Designing a minibinder against a Schaalia methyl accepting chemotaxis protein

The starting design is a helical minibinder of 85 residues, and it has no reliably modelled position on its target, a methyl accepting chemotaxis protein from Schaalia. Every structure and every effect on binding described here is a computer prediction, with no measurement behind it.

Target sequence, possibly one domain of the protein: MTDLIINGAALSRARNELSVSAEDLCALQVPDLGEMVLAAAPGSGMEVNYARVRDALMELTREAAARLVETADAIAAFESDMETTDAQIEGHGRGLLQSIGGER

Starting binder sequence: MSLEERIRVAAQIDALREVVERATDFIAGLESPDEQEIGFAILRRFIRENRATAGSEYAAAFRDAERVLDRGQRDARRAARRRSQ

Predicted complex (target, then binder):
């Protein structure tokens, strides 16, 4: 029960933390924009612009949350690739399926 | 802070900067200066309300996000003045 199990647990915790972070990002408060529009430009008819900015903020926040999930997956894949690369290098020393290459 | 917490905080900080940068660009692309000013006010409120509920480890990130907004607003105002000349 060594580094591999510790790395696996750390990998799982890191992914969970980033997933929680993505949920927290999606819970960011988009302000009640109707009152801000009325205060900033009374009588302007800017309700359409308020809706466009609100929708953009919500969409950008969702996209950023999706990037947090992608980051978690990339970190997990990076850690797995580092472990796999070390094993592949040592394994290919014995296998010769790739390292010498029947494809010269 | 643990390694996992550092990764989480760094990723959230990067995401916040991305949201603010892209929102600033969207607002600067609105057709009129009045639309732009309303959009910047909305984005500034978004930054400040979420800063008020965030932990102290994010304080610099929200401060930086507001700087990004301020620069974008100045640039948009400059561009709008050029169009009106």
């Amino acid at each position: 029960m060594t580094d591999l199990i510790i790395n696996g647990a750390a990998l799982s915790r890191a992914r969970n933390e980033l997933s929680v972070s993505a949920e927290d990002l999606c819970a960011l408060q988009v302000p009640d924009l109707g009152e801000m529009v009325l205060a900033a430009a009374p009588g302007s008819g800017m309700e359409v612009n308020y809706a466009r900015v609100r929708d953009a903020l919500m969409e950008l926040t969702r996209e950023a949350a999706a990037r947090l999930v992608e980051t978690a997956d990339a970190i997990a894949a990076f850690e797995s690739d580092m472990e796999t690369t070390d094993a592949q290098i040592e394994g290919h020393g014995r296998g010769l399926l790739q390292s010498i290459g029947g494809e010269r | 802070m643990s390694l996992e917490e550092r990764i989480r905080v760094a990723a959230q900080i990067d995401a916040l900067r991305e949201v603010v940068e892209r929102a600033t660009d969207f607002i600067a692309g609105l057709e009129s200066p009045d639309e732009q000013e309303i959009g910047f006010a909305i984005l500034r409120r978004f930054i400040r309300e979420n800063r008020a509920t965030a932990g102290s480890e994010y304080a610099a990130a929200f401060r930086d996000a507001e700087r990004v907004l301020d620069r974008g607003q100045r640039d948009a105002r400059r561009a709008a003045r050029r169009r009106s000349q």

All edits are in the binder. Each variant is built from the best design so far and compared with it.

1. Isoleucine in place of Gln12 in helix 1, together with isoleucine in place of Phe46 in helix 2, is predicted to impair binding. One edit removes a polar group and the other an aromatic ring. Neither design docks convincingly, so contacts cannot explain the difference.

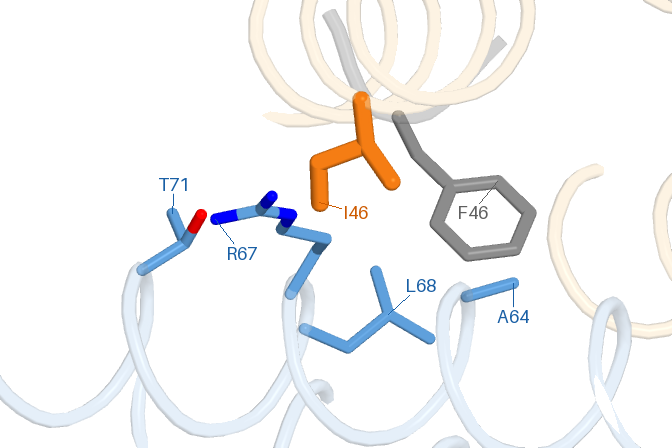
Isoleucine in place of Phe46 near target Ala64, Arg67 and Leu68, with the old binder overlaid on the new pose, the old side chain gray, the new one orange and target residues blue. Throughout, dashed lines are the polar contacts of just the one model drawn; the description keeps to bonds found in a majority of the models.

2. With leucine in place of Phe46 as the only edit, predicted affinity is lower. The position stays hydrophobic but becomes smaller. The ring may matter, although the placement remains too uncertain to say what it touches.

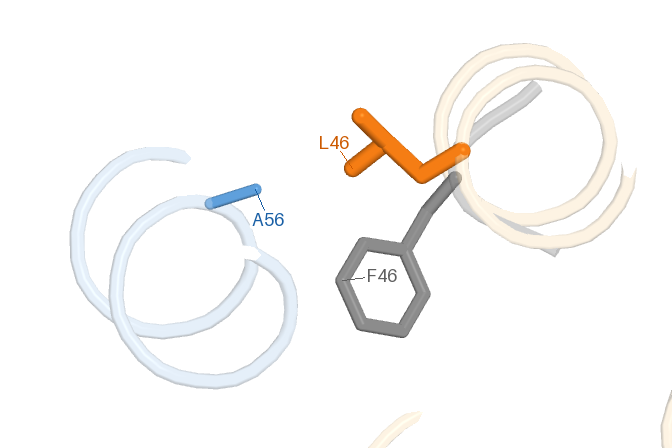
Leucine in place of Phe46 near target Ala56, with the old binder overlaid on the new pose.

3. This variant has leucine in place of Ala11 in helix 1, plus alanine in place of Glu35 and isoleucine in place of Gly39 in helix 2. Predicted binding is reduced. The extra hydrophobic bulk yields no settled interface, and the three effects cannot be separated.

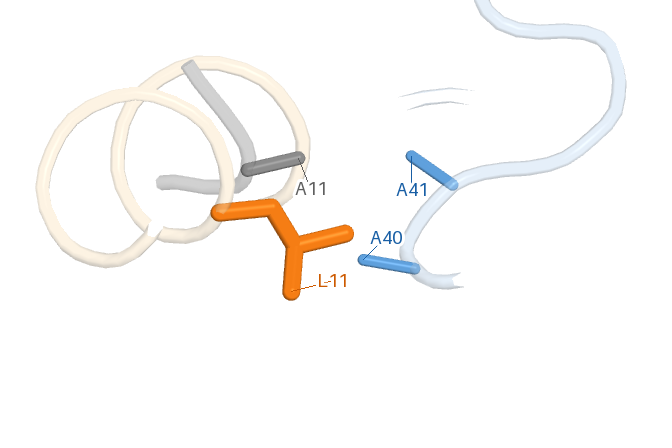
Leucine in place of Ala11 near target Ala40 and Ala41, with the old binder overlaid on the new pose.

4. Carrying tryptophan in place of Val19 in helix 1, with phenylalanine in place of Ala41 and tyrosine in place of Phe46 in helix 2, the binder is predicted to bind more weakly. All three side chains grow, but there is still no dependable pose to interpret.

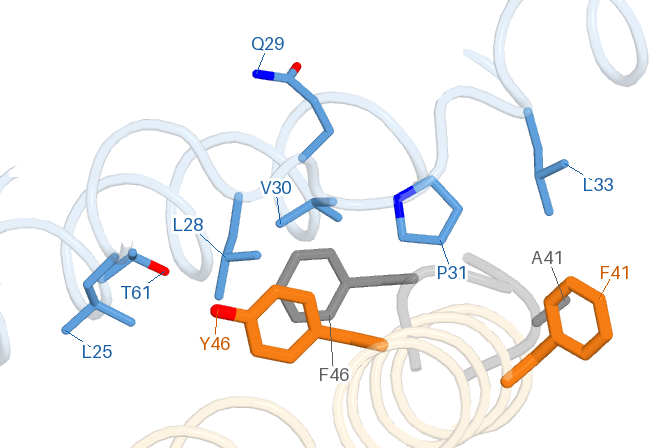
Tyrosine in place of Phe46 and phenylalanine in place of Ala41, with target residues including Leu25, Leu28 and Pro31.

5. Phenylalanine in place of Val19 is predicted to impair binding. A ring may be too bulky here, though no trustworthy contacts are available to confirm it. The starting design remains the best design so far.

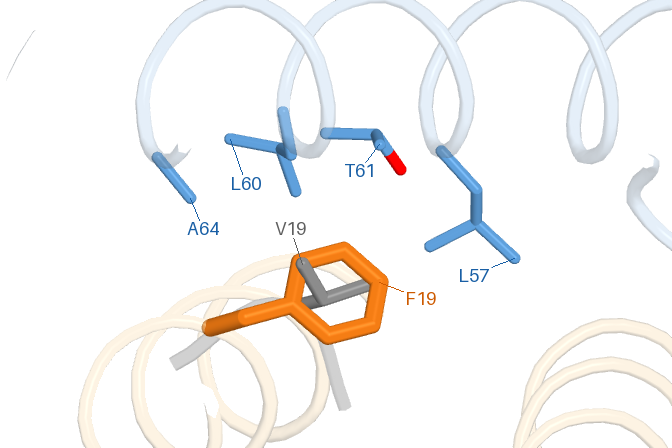
Phenylalanine in place of Val19, with target Leu57, Leu60, Thr61 and Ala64.

6. With leucine in place of Phe26 in helix 1 and phenylalanine in place of Ile38 in helix 2, predicted affinity is much higher. The binder now takes up a well-defined position. Phe38 rests against target Val37, Met46 and Tyr50, a hydrophobic patch suited to an aromatic ring, while Leu26 only grazes target Val53 and Ala56. The new ring may supply an anchor, or the smaller leucine may relieve crowding. Both edits are carried forward.

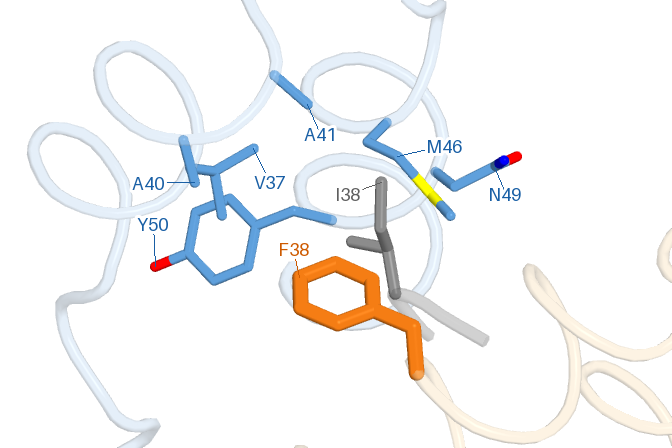
Phenylalanine in place of Ile38, with target residues including Val37, Met46 and Tyr50.

7. Phenylalanine in place of Leu43, in helix 2, is predicted to impair binding severely. The leucine makes only glancing contact with target Leu57, and with the ring the binder loses its defined position. Light contact evidently need not mean spare room, and the edit may disturb the binder's own packing.

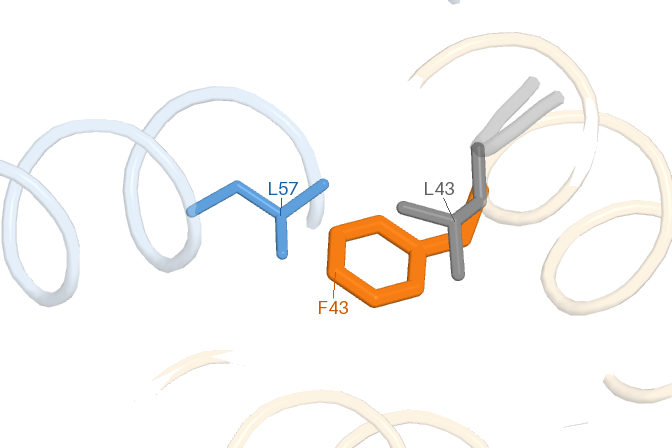
Phenylalanine in place of Leu43, with target Leu57.

8. The edits are lysine in place of Ile7 in helix 1, tryptophan in place of Leu30 in the following loop, and methionine in place of Arg45 in helix 2. Predicted binding is greatly reduced. Ile7 lies against target Ala14 and Glu17, whereas lysine finds no lasting partner. Trp30 turns a light touch on target Asn49 and Arg52 into packing that also reaches Val53, and Met45 keeps the arginine's contacts with target Pro31 and Leu33.

Elsewhere, binder Phe38 gains target Asn49, but binder Ala11 leaves target Leu68, and binder Glu35 loses target Met46 and its hydrogen bond to Asn49. The losses plausibly outweigh the gains, though no one edit can be blamed.

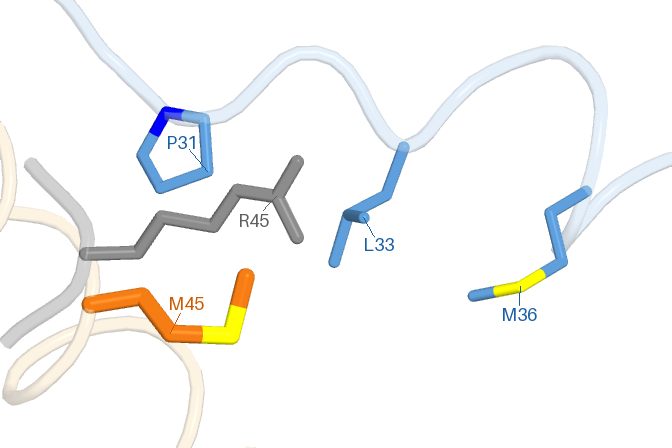
Methionine in place of Arg45, with target Pro31, Leu33 and Met36.

9. With glycine in place of Glu4 in helix 1, plus tryptophan in place of Ile42 and tyrosine in place of Glu49 in helix 2, the binder is predicted to bind far more weakly. Before the edits, Glu4 forms a salt bridge with target Arg13, Ile42 fits against target Tyr50 and Val53, and Glu49 brushes target Pro31. Afterwards no reliable pose remains. Glycine cannot make the salt bridge and tends to loosen helices, while tryptophan may overfill the isoleucine's space.

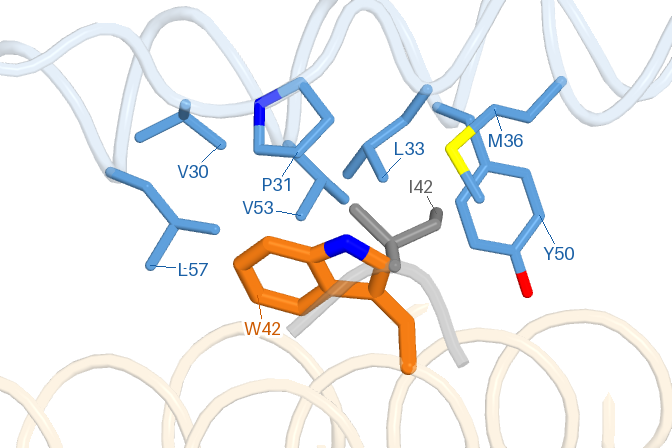
Tryptophan in place of Ile42, with target residues including Tyr50, Val53 and Leu57.

10. Aspartate in place of Ala15, in helix 1, leaves predicted affinity much lower. The alanine's methyl group sits against target Leu25, and with aspartate the docking becomes uncertain. A likely reason is that the short side chain holds its charge close to a hydrophobic surface, where shedding water is costly.

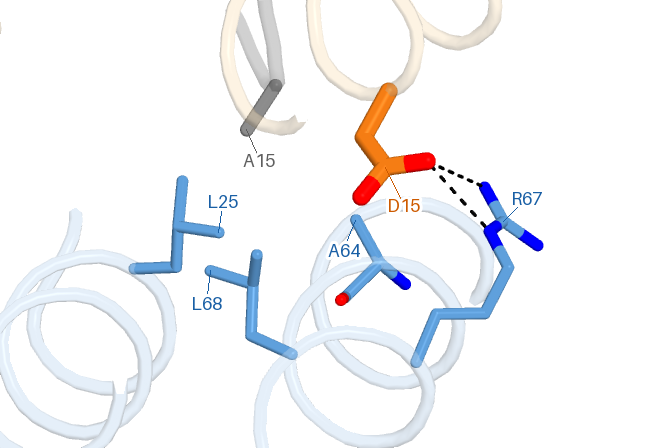
Aspartate in place of Ala15, with target Leu25, Ala64, Arg67 and Leu68.

11. For tyrosine in place of Val19, predicted binding is sharply reduced. Valine nestles against target Leu60 and Thr61, while the tyrosine variant has no clear placement. Together with the phenylalanine and tryptophan variants, this suggests a site that suits a compact side chain better than a ring.

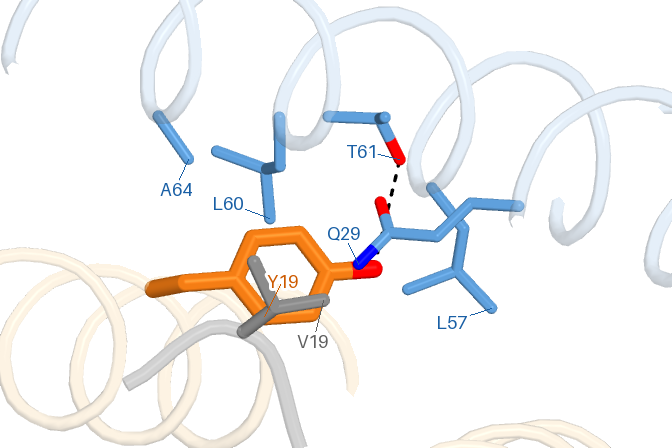
Tyrosine in place of Val19, with target residues including Leu57, Leu60 and Thr61.

12. Methionine in place of Phe62, in helix 3, is predicted to impair binding greatly. The phenylalanine contacts target Leu28, and the pose does not survive the exchange. That small contact hardly explains so large an effect, so the rigid ring may also brace the binder's helices.

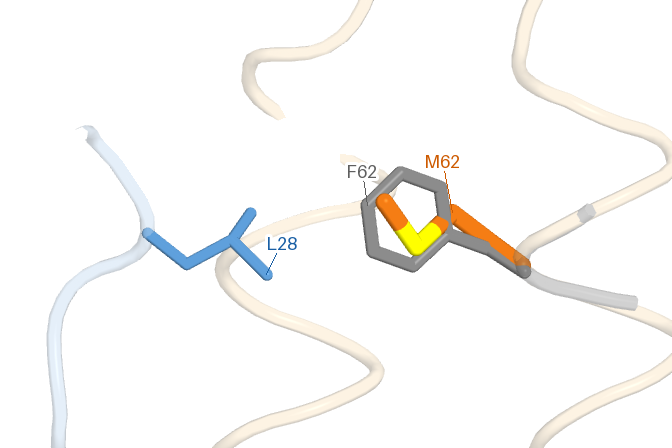
Methionine in place of Phe62 near target Leu28, with the variant overlaid on the earlier pose.

13. This variant combines lysine in place of Glu4, arginine in place of Ala11 and histidine in place of Phe38. Predicted affinity is far lower, and the binder no longer settles on the target. Lysine reverses the charge that pairs with target Arg13, arginine brings a long charged chain to where alanine meets target Leu68, and histidine offers a more polar ring to target Val37, Met46 and Tyr50. Any of these could contribute.

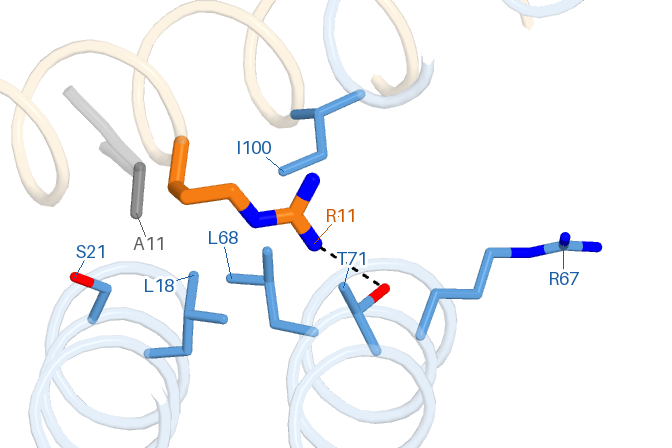
Arginine in place of Ala11, with target residues including Leu18, Arg67 and Leu68.

14. With leucine in place of Ala23 in helix 1, arginine in place of Glu35, and aspartate in place of Arg63 in helix 3, the binder is predicted to bind much more weakly. Ala23 lightly touches target Leu57 and Leu60, Glu35 lies on target Met46 and hydrogen bonds to Asn49, and Arg63 has no regular partner on the target. The variant has no dependable pose. Crowding by leucine or either charge reversal might be responsible.

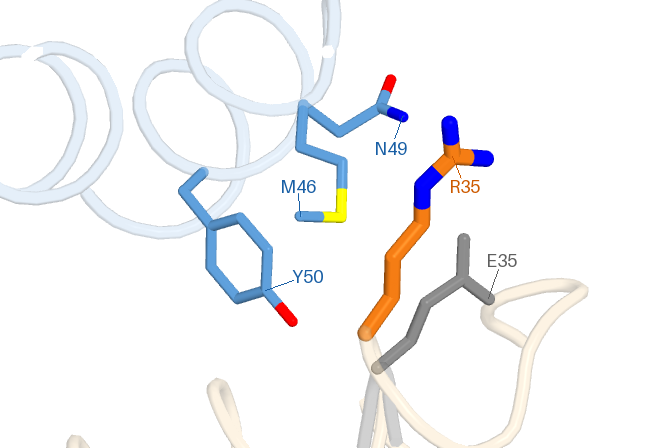
Arginine in place of Glu35, with target Met46, Asn49 and Tyr50.

15. Leucine in place of Phe38, paired with methionine in place of Phe62, is predicted to impair binding heavily. The rings that meet target Val37, Met46 and Tyr50 at one site and Leu28 at the other are gone, as is the defined pose. Since the methionine alone does similar harm, this says little about leucine at position 38.

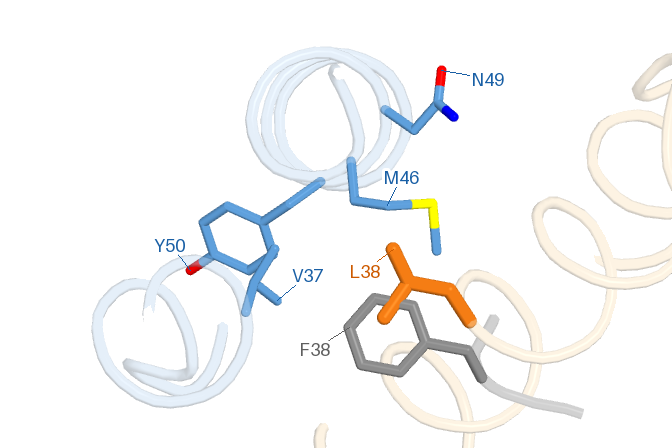
Leucine in place of Phe38, with target Val37, Met46, Asn49 and Tyr50.

16. With tryptophan in place of Tyr58, in helix 3, predicted binding is improved. Tyrosine touches and hydrogen bonds to target Asp24. Tryptophan keeps both interactions and extends over target Ser21 and Leu25, so the gain probably comes from a broader ring that still donates a hydrogen bond.

The surroundings shift too. Binder Ile7 loses target Glu17, binder Arg8 loses target Val20 and Ser21, and binder Glu4 gains target Ala14. Like charges draw close, binder Glu4 to target Glu17 and binder Glu57 to target Asp24, without cancelling the benefit. Trp58 is carried forward.

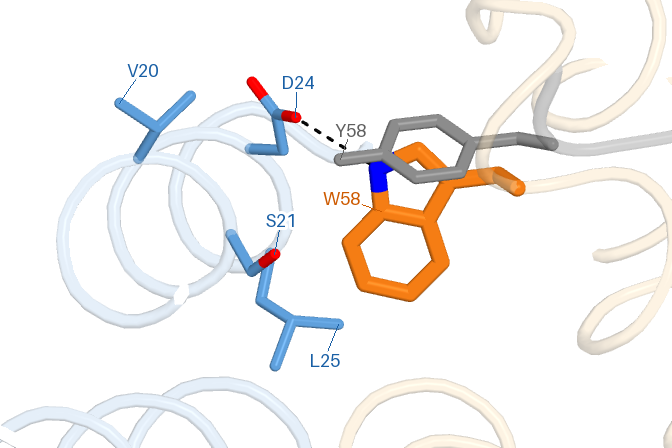
Tryptophan in place of Tyr58, with target Val20, Ser21, Asp24 and Leu25.

17. Helix 2 receives asparagine in place of Glu35, asparagine in place of Phe46 and glycine in place of Glu49. Predicted affinity is much lower, and the placement becomes unreliable. Glu35 meets target Met46 and Asn49, and Glu49 just reaches target Pro31, but Phe46 spans target Leu28, Gln29, Val30, Pro31 and Leu57. A small polar group on that largely hydrophobic surface is the likeliest cause, though this variant does not isolate it.

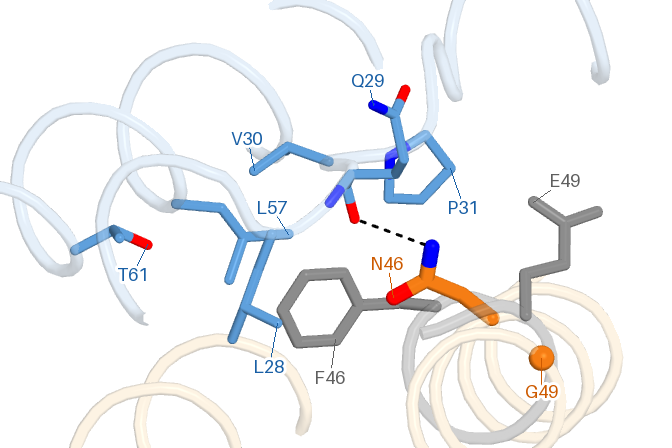
Asparagine in place of Phe46 and glycine in place of Glu49, with target residues including Leu28, Val30, Pro31 and Leu57.

18. With glutamine in place of Ala15, alanine in place of Glu35, and arginine in place of Thr53 in helix 2, the binder is predicted to bind more tightly. Ala15 only skims target Leu25 and Ala64, whereas glutamine lies along target Ala64, Arg67 and Leu68 and hydrogen bonds to Arg67. Being longer than aspartate and uncharged, it may be easier to accommodate. Arg53 reaches target Gln29, where threonine has no steady contact. Ala35 gives up target Met46 and the hydrogen bond to Asn49, so those contacts appear dispensable. All three edits are carried forward and share the credit.

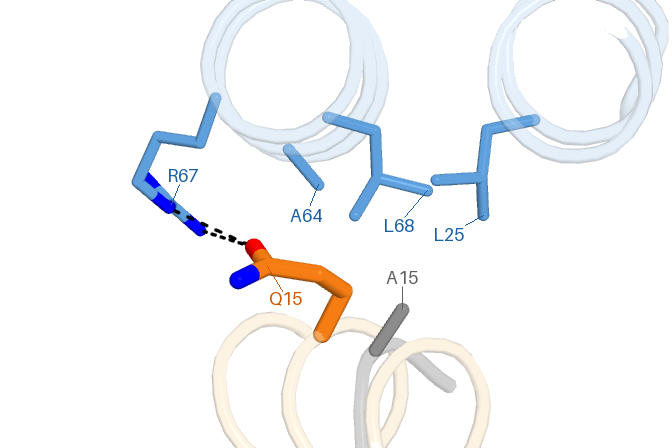
Glutamine in place of Ala15, with target Leu25, Ala64, Arg67 and Leu68.

19. For arginine in place of Ile13 and alanine in place of Gln15, both in helix 1, predicted binding is essentially unchanged. Neither residue at position 13 holds on to the target. Ala15 trades the glutamine's contacts, including the hydrogen bond to target Arg67, for packing on target Leu25, and binder Arg6 picks up target Leu97. That hydrogen bond therefore seems inessential, or its loss is offset. The best design so far stays as it is.

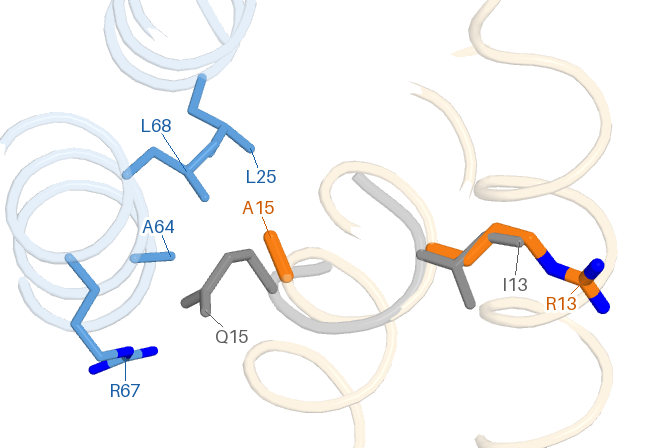
Alanine in place of Gln15 and arginine in place of Ile13, with target Leu25, Ala64, Arg67 and Leu68.

The best design overall is variant 18, which differs from the start by Gln15, Leu26, Ala35, Phe38, Arg53 and Trp58. Its predicted affinity is far higher, and its interface is modelled with confidence.

Final binder sequence: MSLEERIRVAAQIDQLREVVERATDLIAGLESPDAQEFGFAILRRFIRENRARAGSEWAAAFRDAERVLDRGQRDARRAARRRSQ

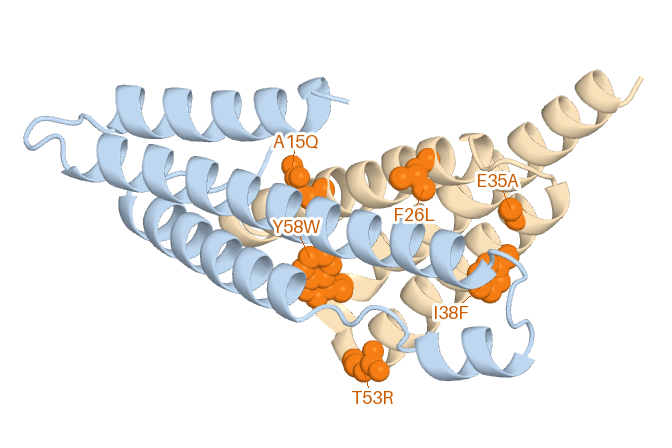
The final complex, with the target pale blue, the binder pale orange and the side chains that differ from the start as orange spheres.

Against this target, the predictions favor hydrophobic side chains matched in size to their sites. In binder helix 2, that means phenylalanine at 38 on target Val37, Met46 and Tyr50, isoleucine at 42 on target Tyr50 and Val53, and phenylalanine at 46 across target Leu28 to Pro31 and Leu57. Helix 3 does best with tryptophan at 58, covering target Leu25 and hydrogen bonding to Asp24. In helix 1, Leu3 and Ile7 meet a leucine-rich patch around target Leu97, and compact Val19 fits target Leu60 and Thr61.

Polar contacts complete the modelled interface. Binder Glu4 and Arg8 form salt bridges with target Arg13 and Glu17 respectively, and binder Gln12, Glu31 and Asn50 hydrogen bond to target Ser21, Asn49 and the backbone of Gln29. Position 15 accepts glutamine or alanine.

The clearest warnings come from single edits: the predictions disfavor aromatic rings at 19, phenylalanine at 43, aspartate at 15, leucine at 46 and methionine at 62. Combined edits also suggest, less firmly, avoiding positive charges at 4, 7 and 11 and polar side chains at 38 and 46.